# Side-chain swaps in a minibinder against a dinitrogenase cofactor biosynthesis protein

The target is the dinitrogenase iron-molybdenum cofactor biosynthesis protein from Hippea, or possibly one domain of it.

Target sequence: MKIMITAKGDKLESTIDERYGRGEYFIIYDTDSGEFEAIKNPFLNNQGGVGVSTAQFSVEKGINAIISGSYGPNALEILRSANLELYKAQQGTVKDNIELLKEGKLERF

Starting binder: QNELDEELKGFSKREREQVIILSRRGPILLVLMKQNGGDPNAPDVQSAIKHLEKRIKKVAKFKGASRFVKDAEDILKFVLSQNQ

In silico complex, binder last:
Amino acid sequence: MKIMITAKGDKLESTIDERYGRGEYFIIYDTDSGEFEAIKNPFLNNQGGVGVSTAQFSVEKGINAIISGSYGPNALEILRSANLELYKAQQGTVKDNIELLKEGKLERF
Amino acid sequence: QNELDEELKGFSKREREQVIILSRRGPILLVLMKQNGGDPNAPDVQSAIKHLEKRIKKVAKFKGASRFVKDAEDILKFVLSQNQ
């Protein structure tokens, strides 16, 4: 399955970025292959609607689960309507949070 | 959910991903309609319509996908009917 994590950098060792729609990077990790893609957030220069844009992006990328710290109400409504699994990120790295999710130790948002 | 999982068994892994995206795009379009006051011409709604149309065309090529396509087309027809 594909997991999207909001991060402050482009590596699995990067720190979590709490902000869903305004995170600096999106890390897309495939639990089947162990491979990942890092994408600089293309919506950072938008003046509004970044949460909605990010939610549509997540669905278009085939994301099944999201790890982030905060969601805007409109983004949250979209993500829940699409039955994406939303997880509450813990302080630490992207890698730490991926491992916690695999162990069933991340709290659902 | 278990019913969706059973229906997906007839598809390849790549096809399942596309069918799942299609099944998510309908509800998203309806939420965006609500968030935009029921205005099908709002930019976010128009973007969602285009995403849904793209997935319909792609998934319509898959053997056994007609129910998923029909469900998505019903949502699209409803939203477009509000554009009067």

All structures and binding outcomes here are predictions from modeled interfaces, not measurements.

## Binder helix 2 and the target's edge

Step 1 is E17Y. Binder Glu17, in helix 2, forms a salt bridge with target Lys2. Once the swap is made, the binder is predicted to grip more loosely than the incumbent, the best design so far. No reliable pose emerges. Tyrosine is neutral and bulky, so the lost charge pairing is a plausible cause.

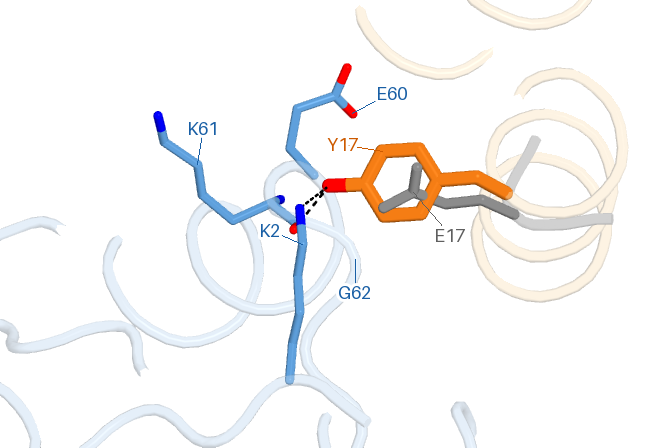
E17Y near target Lys2, Glu60, Lys61 and Gly62, with the old side chain gray, the new one orange and target residues blue. The close-ups each come from a single predicted structure, whose polar contacts are dashed; only those that persist from model to model count as bonds in the text.

Step 2 is I21M + R24H + L32V. Binder Ile21 rests on target Gly62, and binder Leu32 on target Ile78. Binder Arg24 lies against target Val59, Ala82 and Leu84 and hydrogen-bonds to the backbone of Ile63 and Ala82. Under these swaps, predicted binding is worse. The pose is uncertain. Histidine may fall short of arginine's backbone partners, but any of the swaps could be responsible.

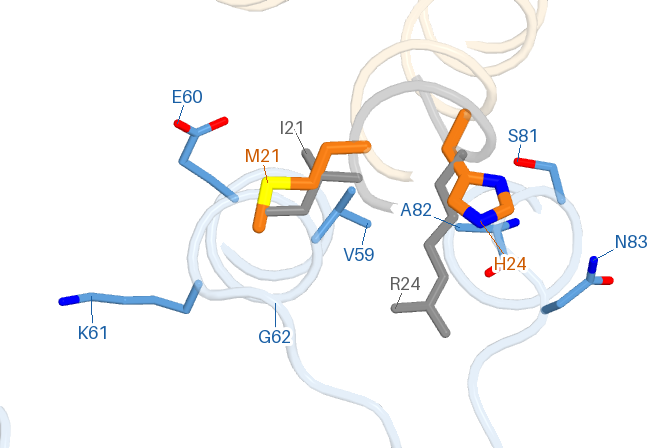
R24H and I21M beside target Val59 to Gly62 and Ser81 to Asn83.

Step 3 is K54N. Binder Lys54, in helix 3, forms a salt bridge with target Glu60. Given this swap, the model would expect essentially unaltered binding, so the incumbent stays. Asparagine makes no lasting contact. The bridge may be dispensable because binder Arg25 and Arg55 already pair with the same glutamate.

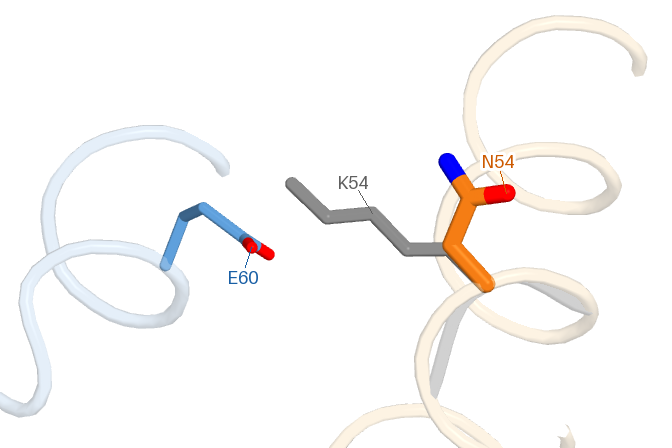
K54N with target Glu60.

Step 4 is K13I. Binder Lys13, in helix 2, only grazes target Asp32. Once it is swapped, the binder should grip about as tightly as the incumbent, by prediction, and the swap is set aside. Isoleucine finds no steady partner, and so faint a contact probably offers little to lose.

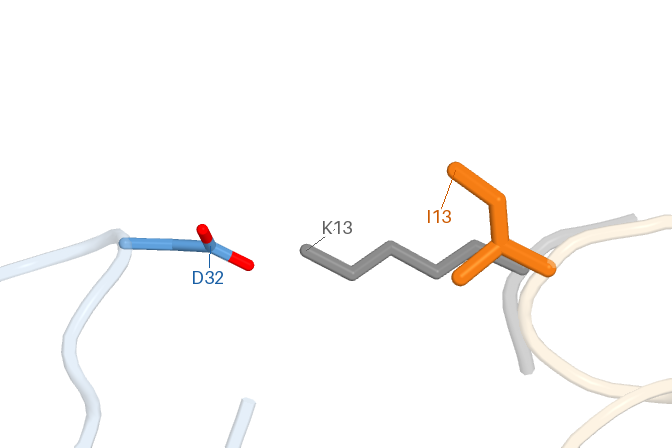
K13I with target Asp32.

## The target helix bearing Glu77 and Ile78

Step 5 is K13H + P27N + V31T. Binder Lys13 skims target Asp32, binder Pro27 sits against target Ser81, and binder Val31 against target Glu77 and Ile78. Under these swaps, modeled binding is worse. The binder cannot be placed with confidence. Making positions 27 and 31 more polar may spoil their packing, though the effects cannot be separated.

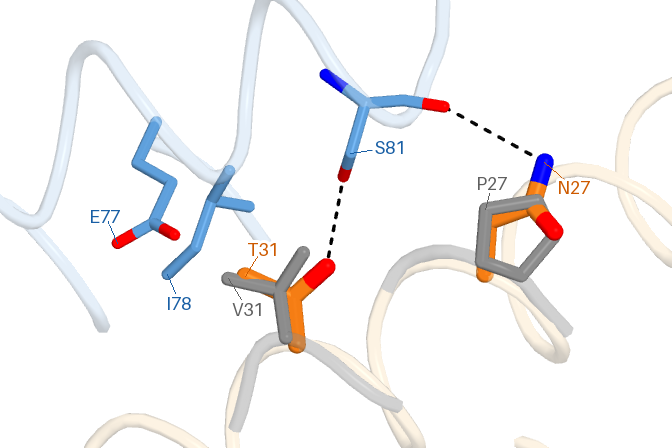
V31T and P27N opposite target Glu77, Ile78 and Ser81.

Step 6 is Q35E. Binder Gln35, late in helix 2, lies against target Asn74 and hydrogen-bonds to its backbone and to target Glu77. Given this swap, the model would expect greatly diminished binding. No dependable pose results. Glutamate keeps glutamine's shape but cannot donate hydrogen bonds, and its negative charge is probably repelled by Glu77.

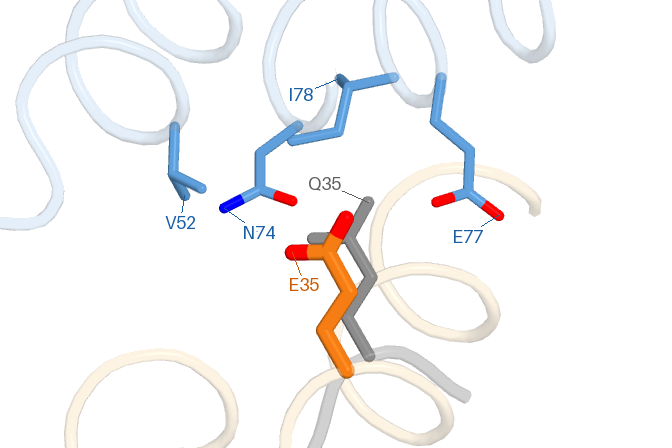
Q35E among target Val52, Asn74, Glu77 and Ile78.

Step 7 is K34A + Q35M + D44S. Binder Lys34 forms a salt bridge with target Glu77, binder Gln35 bonds to target Asn74 and Glu77, and binder Asp44, in helix 3, brushes target Val52 and Gln56. Once these swaps are made, the predicted grip is looser than the incumbent's. The pose is unresolved. Removing the polar links to Glu77 together may matter, but no single swap can be blamed.

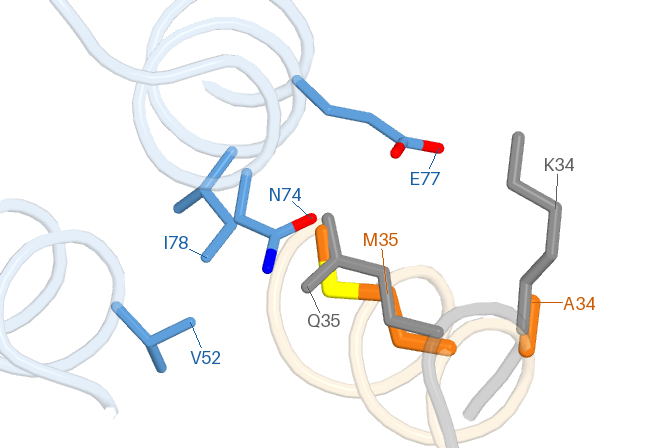
Q35M and K34A near target Val52, Asn74, Glu77 and Ile78.

Step 8 is V31K. Binder Val31 nestles against target Glu77 and Ile78. Under this swap, predicted binding is worse, and the starting design remains the incumbent. Lysine might seem a natural partner for Glu77, but without a trustworthy pose there are no contacts to explain the result.

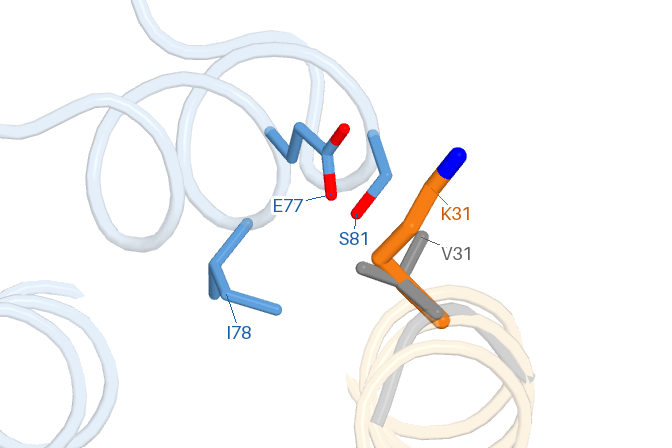
V31K facing target Glu77, Ile78 and Ser81.

## The patch around target Val59

Step 9 is R25H. Binder Arg25 hydrogen-bonds to target Gln56, including its backbone, and forms a salt bridge with target Glu60. Given this swap, the model would expect improved binding, and the variant becomes the incumbent. His25 packs against target Val59 and Glu60 and hydrogen-bonds to the latter. A compact ring may suit this spot better than a long, flexible chain because it combines packing with a polar link.

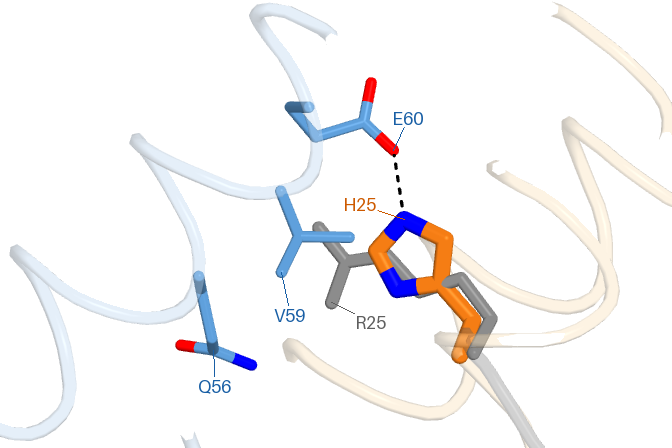
R25H beside target Gln56, Val59 and Glu60.

Step 10 is H25A, which removes the binder ring lying on target Val59 and Glu60. Once it is made, the binder is predicted to grip far more loosely than the incumbent. Ala25 has no persistent contact. This suggests that histidine contributes through its own interactions, beyond simply being smaller than arginine.

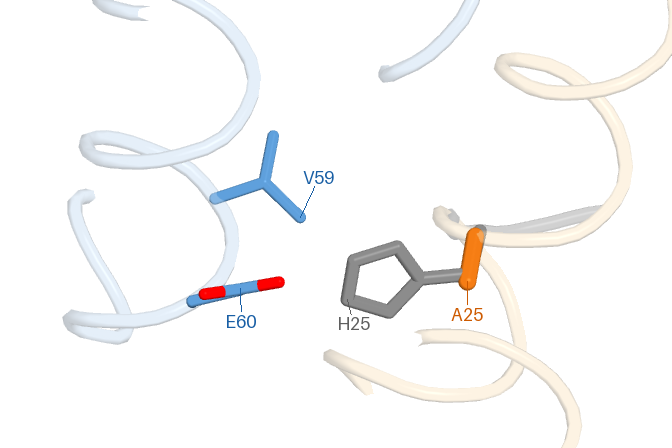
H25A with target Val59 and Glu60.

Step 11 is I28V. Binder Ile28 sits among target Val59, Ile78 and Ala82. Under this swap, predicted binding is better, making this the incumbent. Val28 keeps Val59 and Ile78 but leaves Ala82. Binder Leu32 shifts from target Val52 to Gln56, and binder Arg24 leaves target Val59. Backbone hydrogen bonds appear between binder Ala48 and target Gln56, and between binder Arg55 and target Glu60. Trimming one carbon probably lets the helices settle differently while keeping the patch hydrophobic.

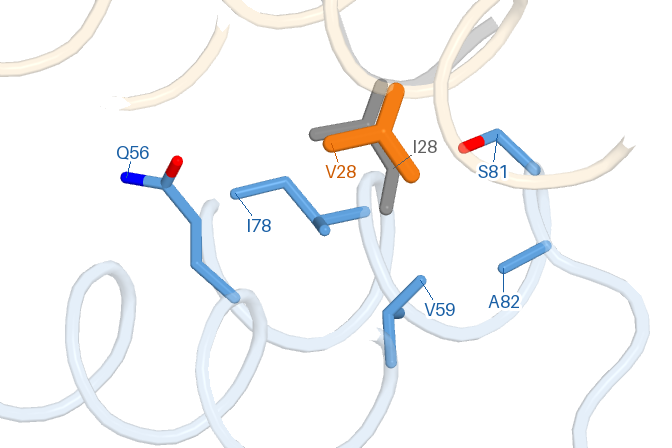
I28V among target Gln56, Val59, Ile78, Ser81 and Ala82.

## Along the binding face of helix 2

Step 12 is V31A + Q35M + S47N. Binder Val31 contacts target Glu77 and Ile78, binder Gln35 bonds to target Asn74 and Glu77, and binder Ser47, in helix 3, grazes target Gln56. Given these swaps, the model would expect about the same binding, so none is kept.

Met35 spreads over target Asn74, Glu77 and Ile78, Asn47 hydrogen-bonds to target Gln56, and binder Val28 reaches target Ala82. However, Ala31 only skims target Ser81, and binder Lys34 and Ala48 lose their polar links. Gains and losses may cancel.

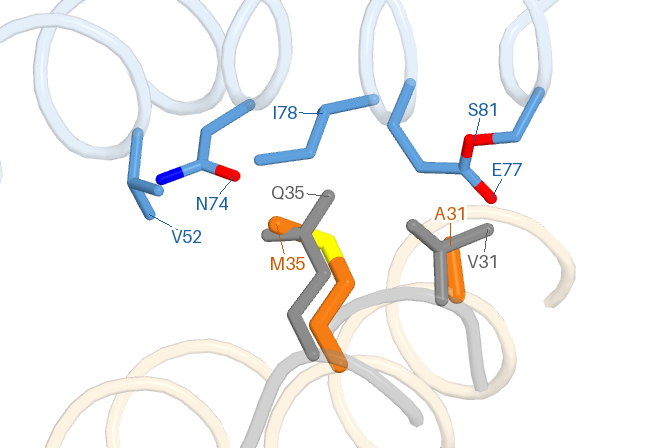
Q35M and V31A opposite target Val52, Asn74, Glu77, Ile78 and Ser81.

Step 13 is H25V + V28K. Binder His25 engages target Val59 and Glu60, and binder Val28 contacts target Val59 and Ile78. Once both are swapped, the predicted grip is far looser than the incumbent's. No convincing pose is found. Valine cannot supply histidine's hydrogen bond, and lysine brings charge into a hydrophobic patch; either could be costly.

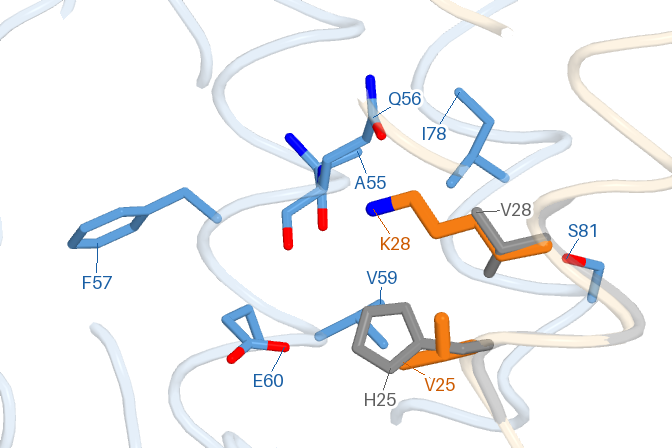
V28K and H25V, laid onto the earlier design's pose, near target Gln56, Val59, Glu60, Ile78 and Ser81.

Step 14 is P27A + Q35M. Binder Pro27 rests on target Ser81, while binder Gln35 bonds to target Asn74 and Glu77. Under these swaps, modeled binding is better, and both enter the incumbent.

Met35 covers target Asn74, Glu77 and Ile78, while Ala27 lightly touches target Ser81 and Ala82. Binder Arg24 gains a hydrogen bond to the backbone of target Asn83, binder Val31 reaches target Ser81, and binder Leu32 returns from target Gln56 to Val52. Binder Val28 leaves target Val59, and binder Lys34 loses its salt bridge. Methionine's broader packing may help, as may replacing a helix-straining proline; the credit cannot be divided.

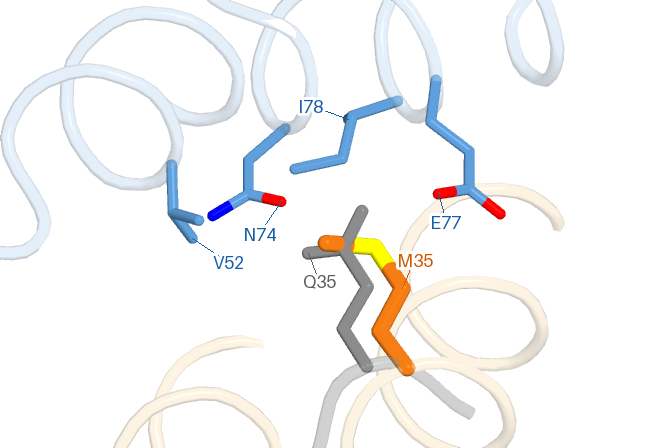
Q35M with target Val52, Asn74, Glu77 and Ile78.

Step 15 is V31K again, with binder Val31 now touching target Glu77, Ile78 and Ser81. Given this swap, the model would expect roughly unaltered binding, and the incumbent stands. Lys31 packs against Ile78 and Ser81, and binder Arg24 loses its bond to target Asn83. Lysine's hydrocarbon stem seems able to substitute for valine here. The contrast with step 8 suggests that this depends on the surrounding residues.

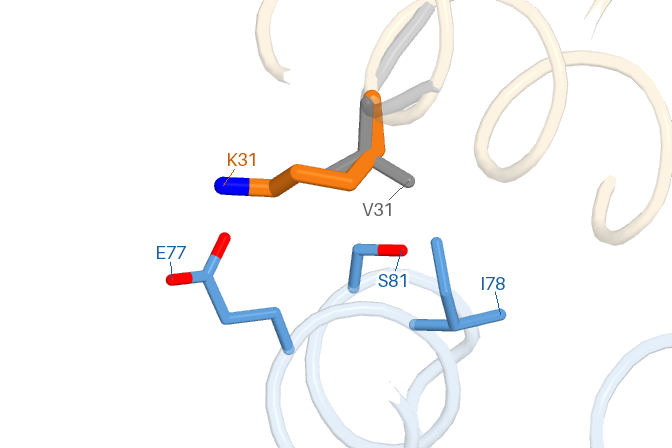
V31K beside target Glu77, Ile78 and Ser81.

Step 16 is K13A + I21V + M35L. Binder Lys13 now forms a salt bridge with target Asp32, binder Ile21 rests on target Gly62, and binder Met35 spans target Asn74, Glu77 and Ile78. Once these swaps are made, the binder is predicted to grip more loosely than the incumbent.

Ala13 loses contact, Val21 only brushes target Val59, Glu60 and Gly62, and Leu35 retains just Asn74. Binder Val31 leaves target Ser81, although binder Val28 and Lys34 regain their partners. Shorter reach at several positions probably outweighs those recoveries.

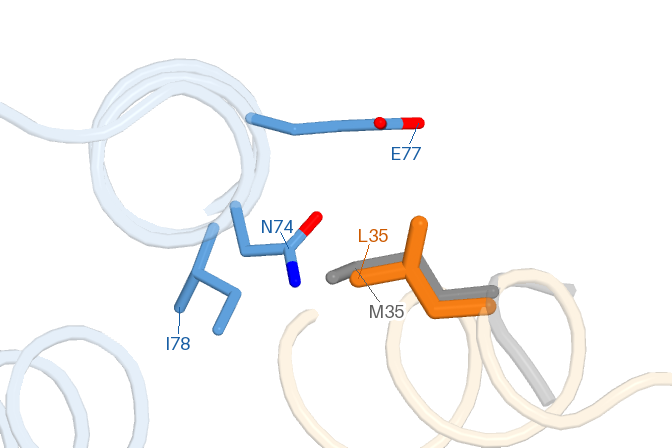
M35L against target Asn74, Glu77 and Ile78.

## Binder helix 3 and its neighbors

Step 17 is D44L + K54S + R55W. Binder Asp44 now packs against target Val52, and binder Lys54 and Arg55 form salt bridges with target Glu60. Under these swaps, predicted binding is much worse.

Leu44 stays on Val52, Ser54 loses contact, and Trp55 hydrogen-bonds to Glu60. Binder Val28 and Lys34 again recover their partners, but binder Val31 leaves target Ser81 and binder Leu32 leaves target Ile78. Stripping Glu60 of its positive partners may be the problem, though Leu44 could also disturb the fit.

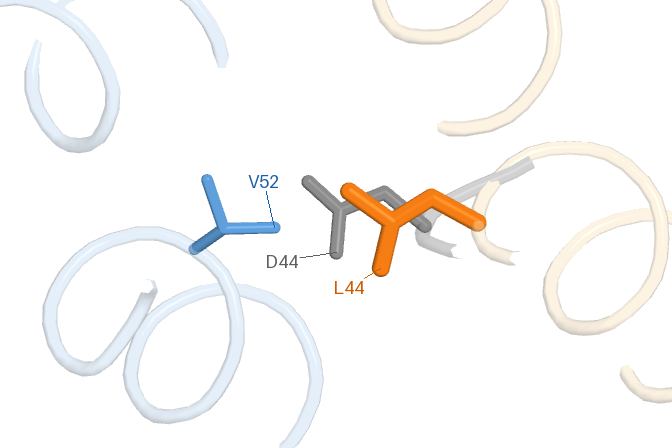
D44L with target Val52.

Step 18 is Q1S + V31K + R55W. Binder Gln1, in a loop, has no steady target partner. Binder Val31 contacts target Glu77, Ile78 and Ser81, and binder Arg55 pairs with target Glu60. Given these swaps, the model would expect improved binding, and all are carried forward.

Ser1 stays clear of the target, and Lys31 keeps valine's partners. Trp55 both packs against Glu60 and hydrogen-bonds to it, while binder His51 gains a hydrogen bond there. Unlike in step 17, binder Lys54 remains to balance the charge. Since V31K alone changed little, tryptophan is a plausible contributor, but it is never tested alone.

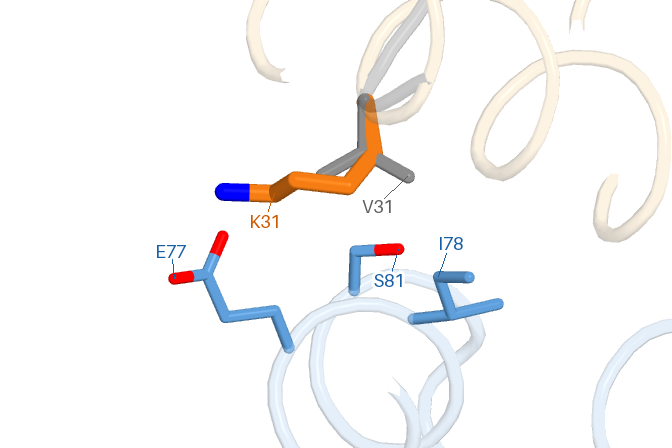
V31K with target Glu77, Ile78 and Ser81.

## The whole interface

The best design overall comes from step 18 and carries Q1S + R25H + P27A + I28V + V31K + Q35M + R55W. Its interface is confidently modeled, and its predicted binding is far better than the starting design's.

Final binder: SNELDEELKGFSKREREQVIILSRHGAVLLKLMKMNGGDPNAPDVQSAIKHLEKWIKKVAKFKGASRFVKDAEDILKFVLSQNQ

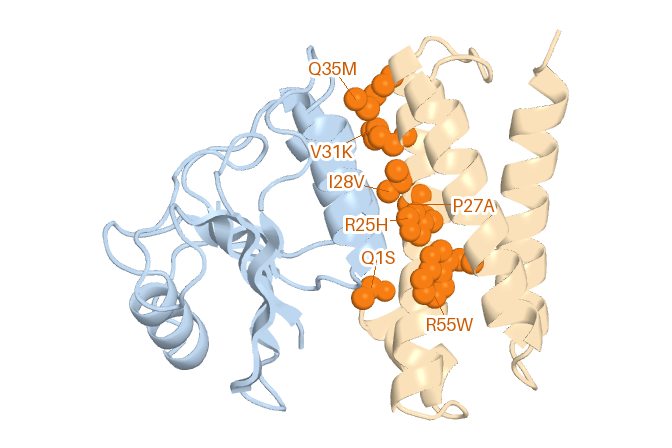
The final complex, with the target pale blue, the binder pale orange and side chains that differ from the start shown as orange spheres.

The predictions favor a binder whose helix 2 covers target Ile78 with hydrocarbon. That means a compact valine at position 28, leucine at 32 and a long, uncharged methionine at 35. Position 31 takes valine or, in the later designs, lysine. Nearer the start of the helix, binder Ile21 covers target Gly62 and binder Arg24 reaches the backbone of target Ile63 and Ala82, though neither is tested alone.

Around target Glu60, the predictions favor rings that both pack and hydrogen-bond. Binder His25 has the clearest support, joined by His51 and Trp55, with Lys54 supplying positive charge. The salt bridge from that lysine looks expendable only while other positive partners remain.

They disfavor an acid at binder position 35, alanine at 25 and, in the starting design, tyrosine at 17. On the weaker evidence of combined swaps, it also seems best to avoid charge at 28, shorter side chains at 21, 24 and 35, and leaving target Glu60 without a positive neighbor.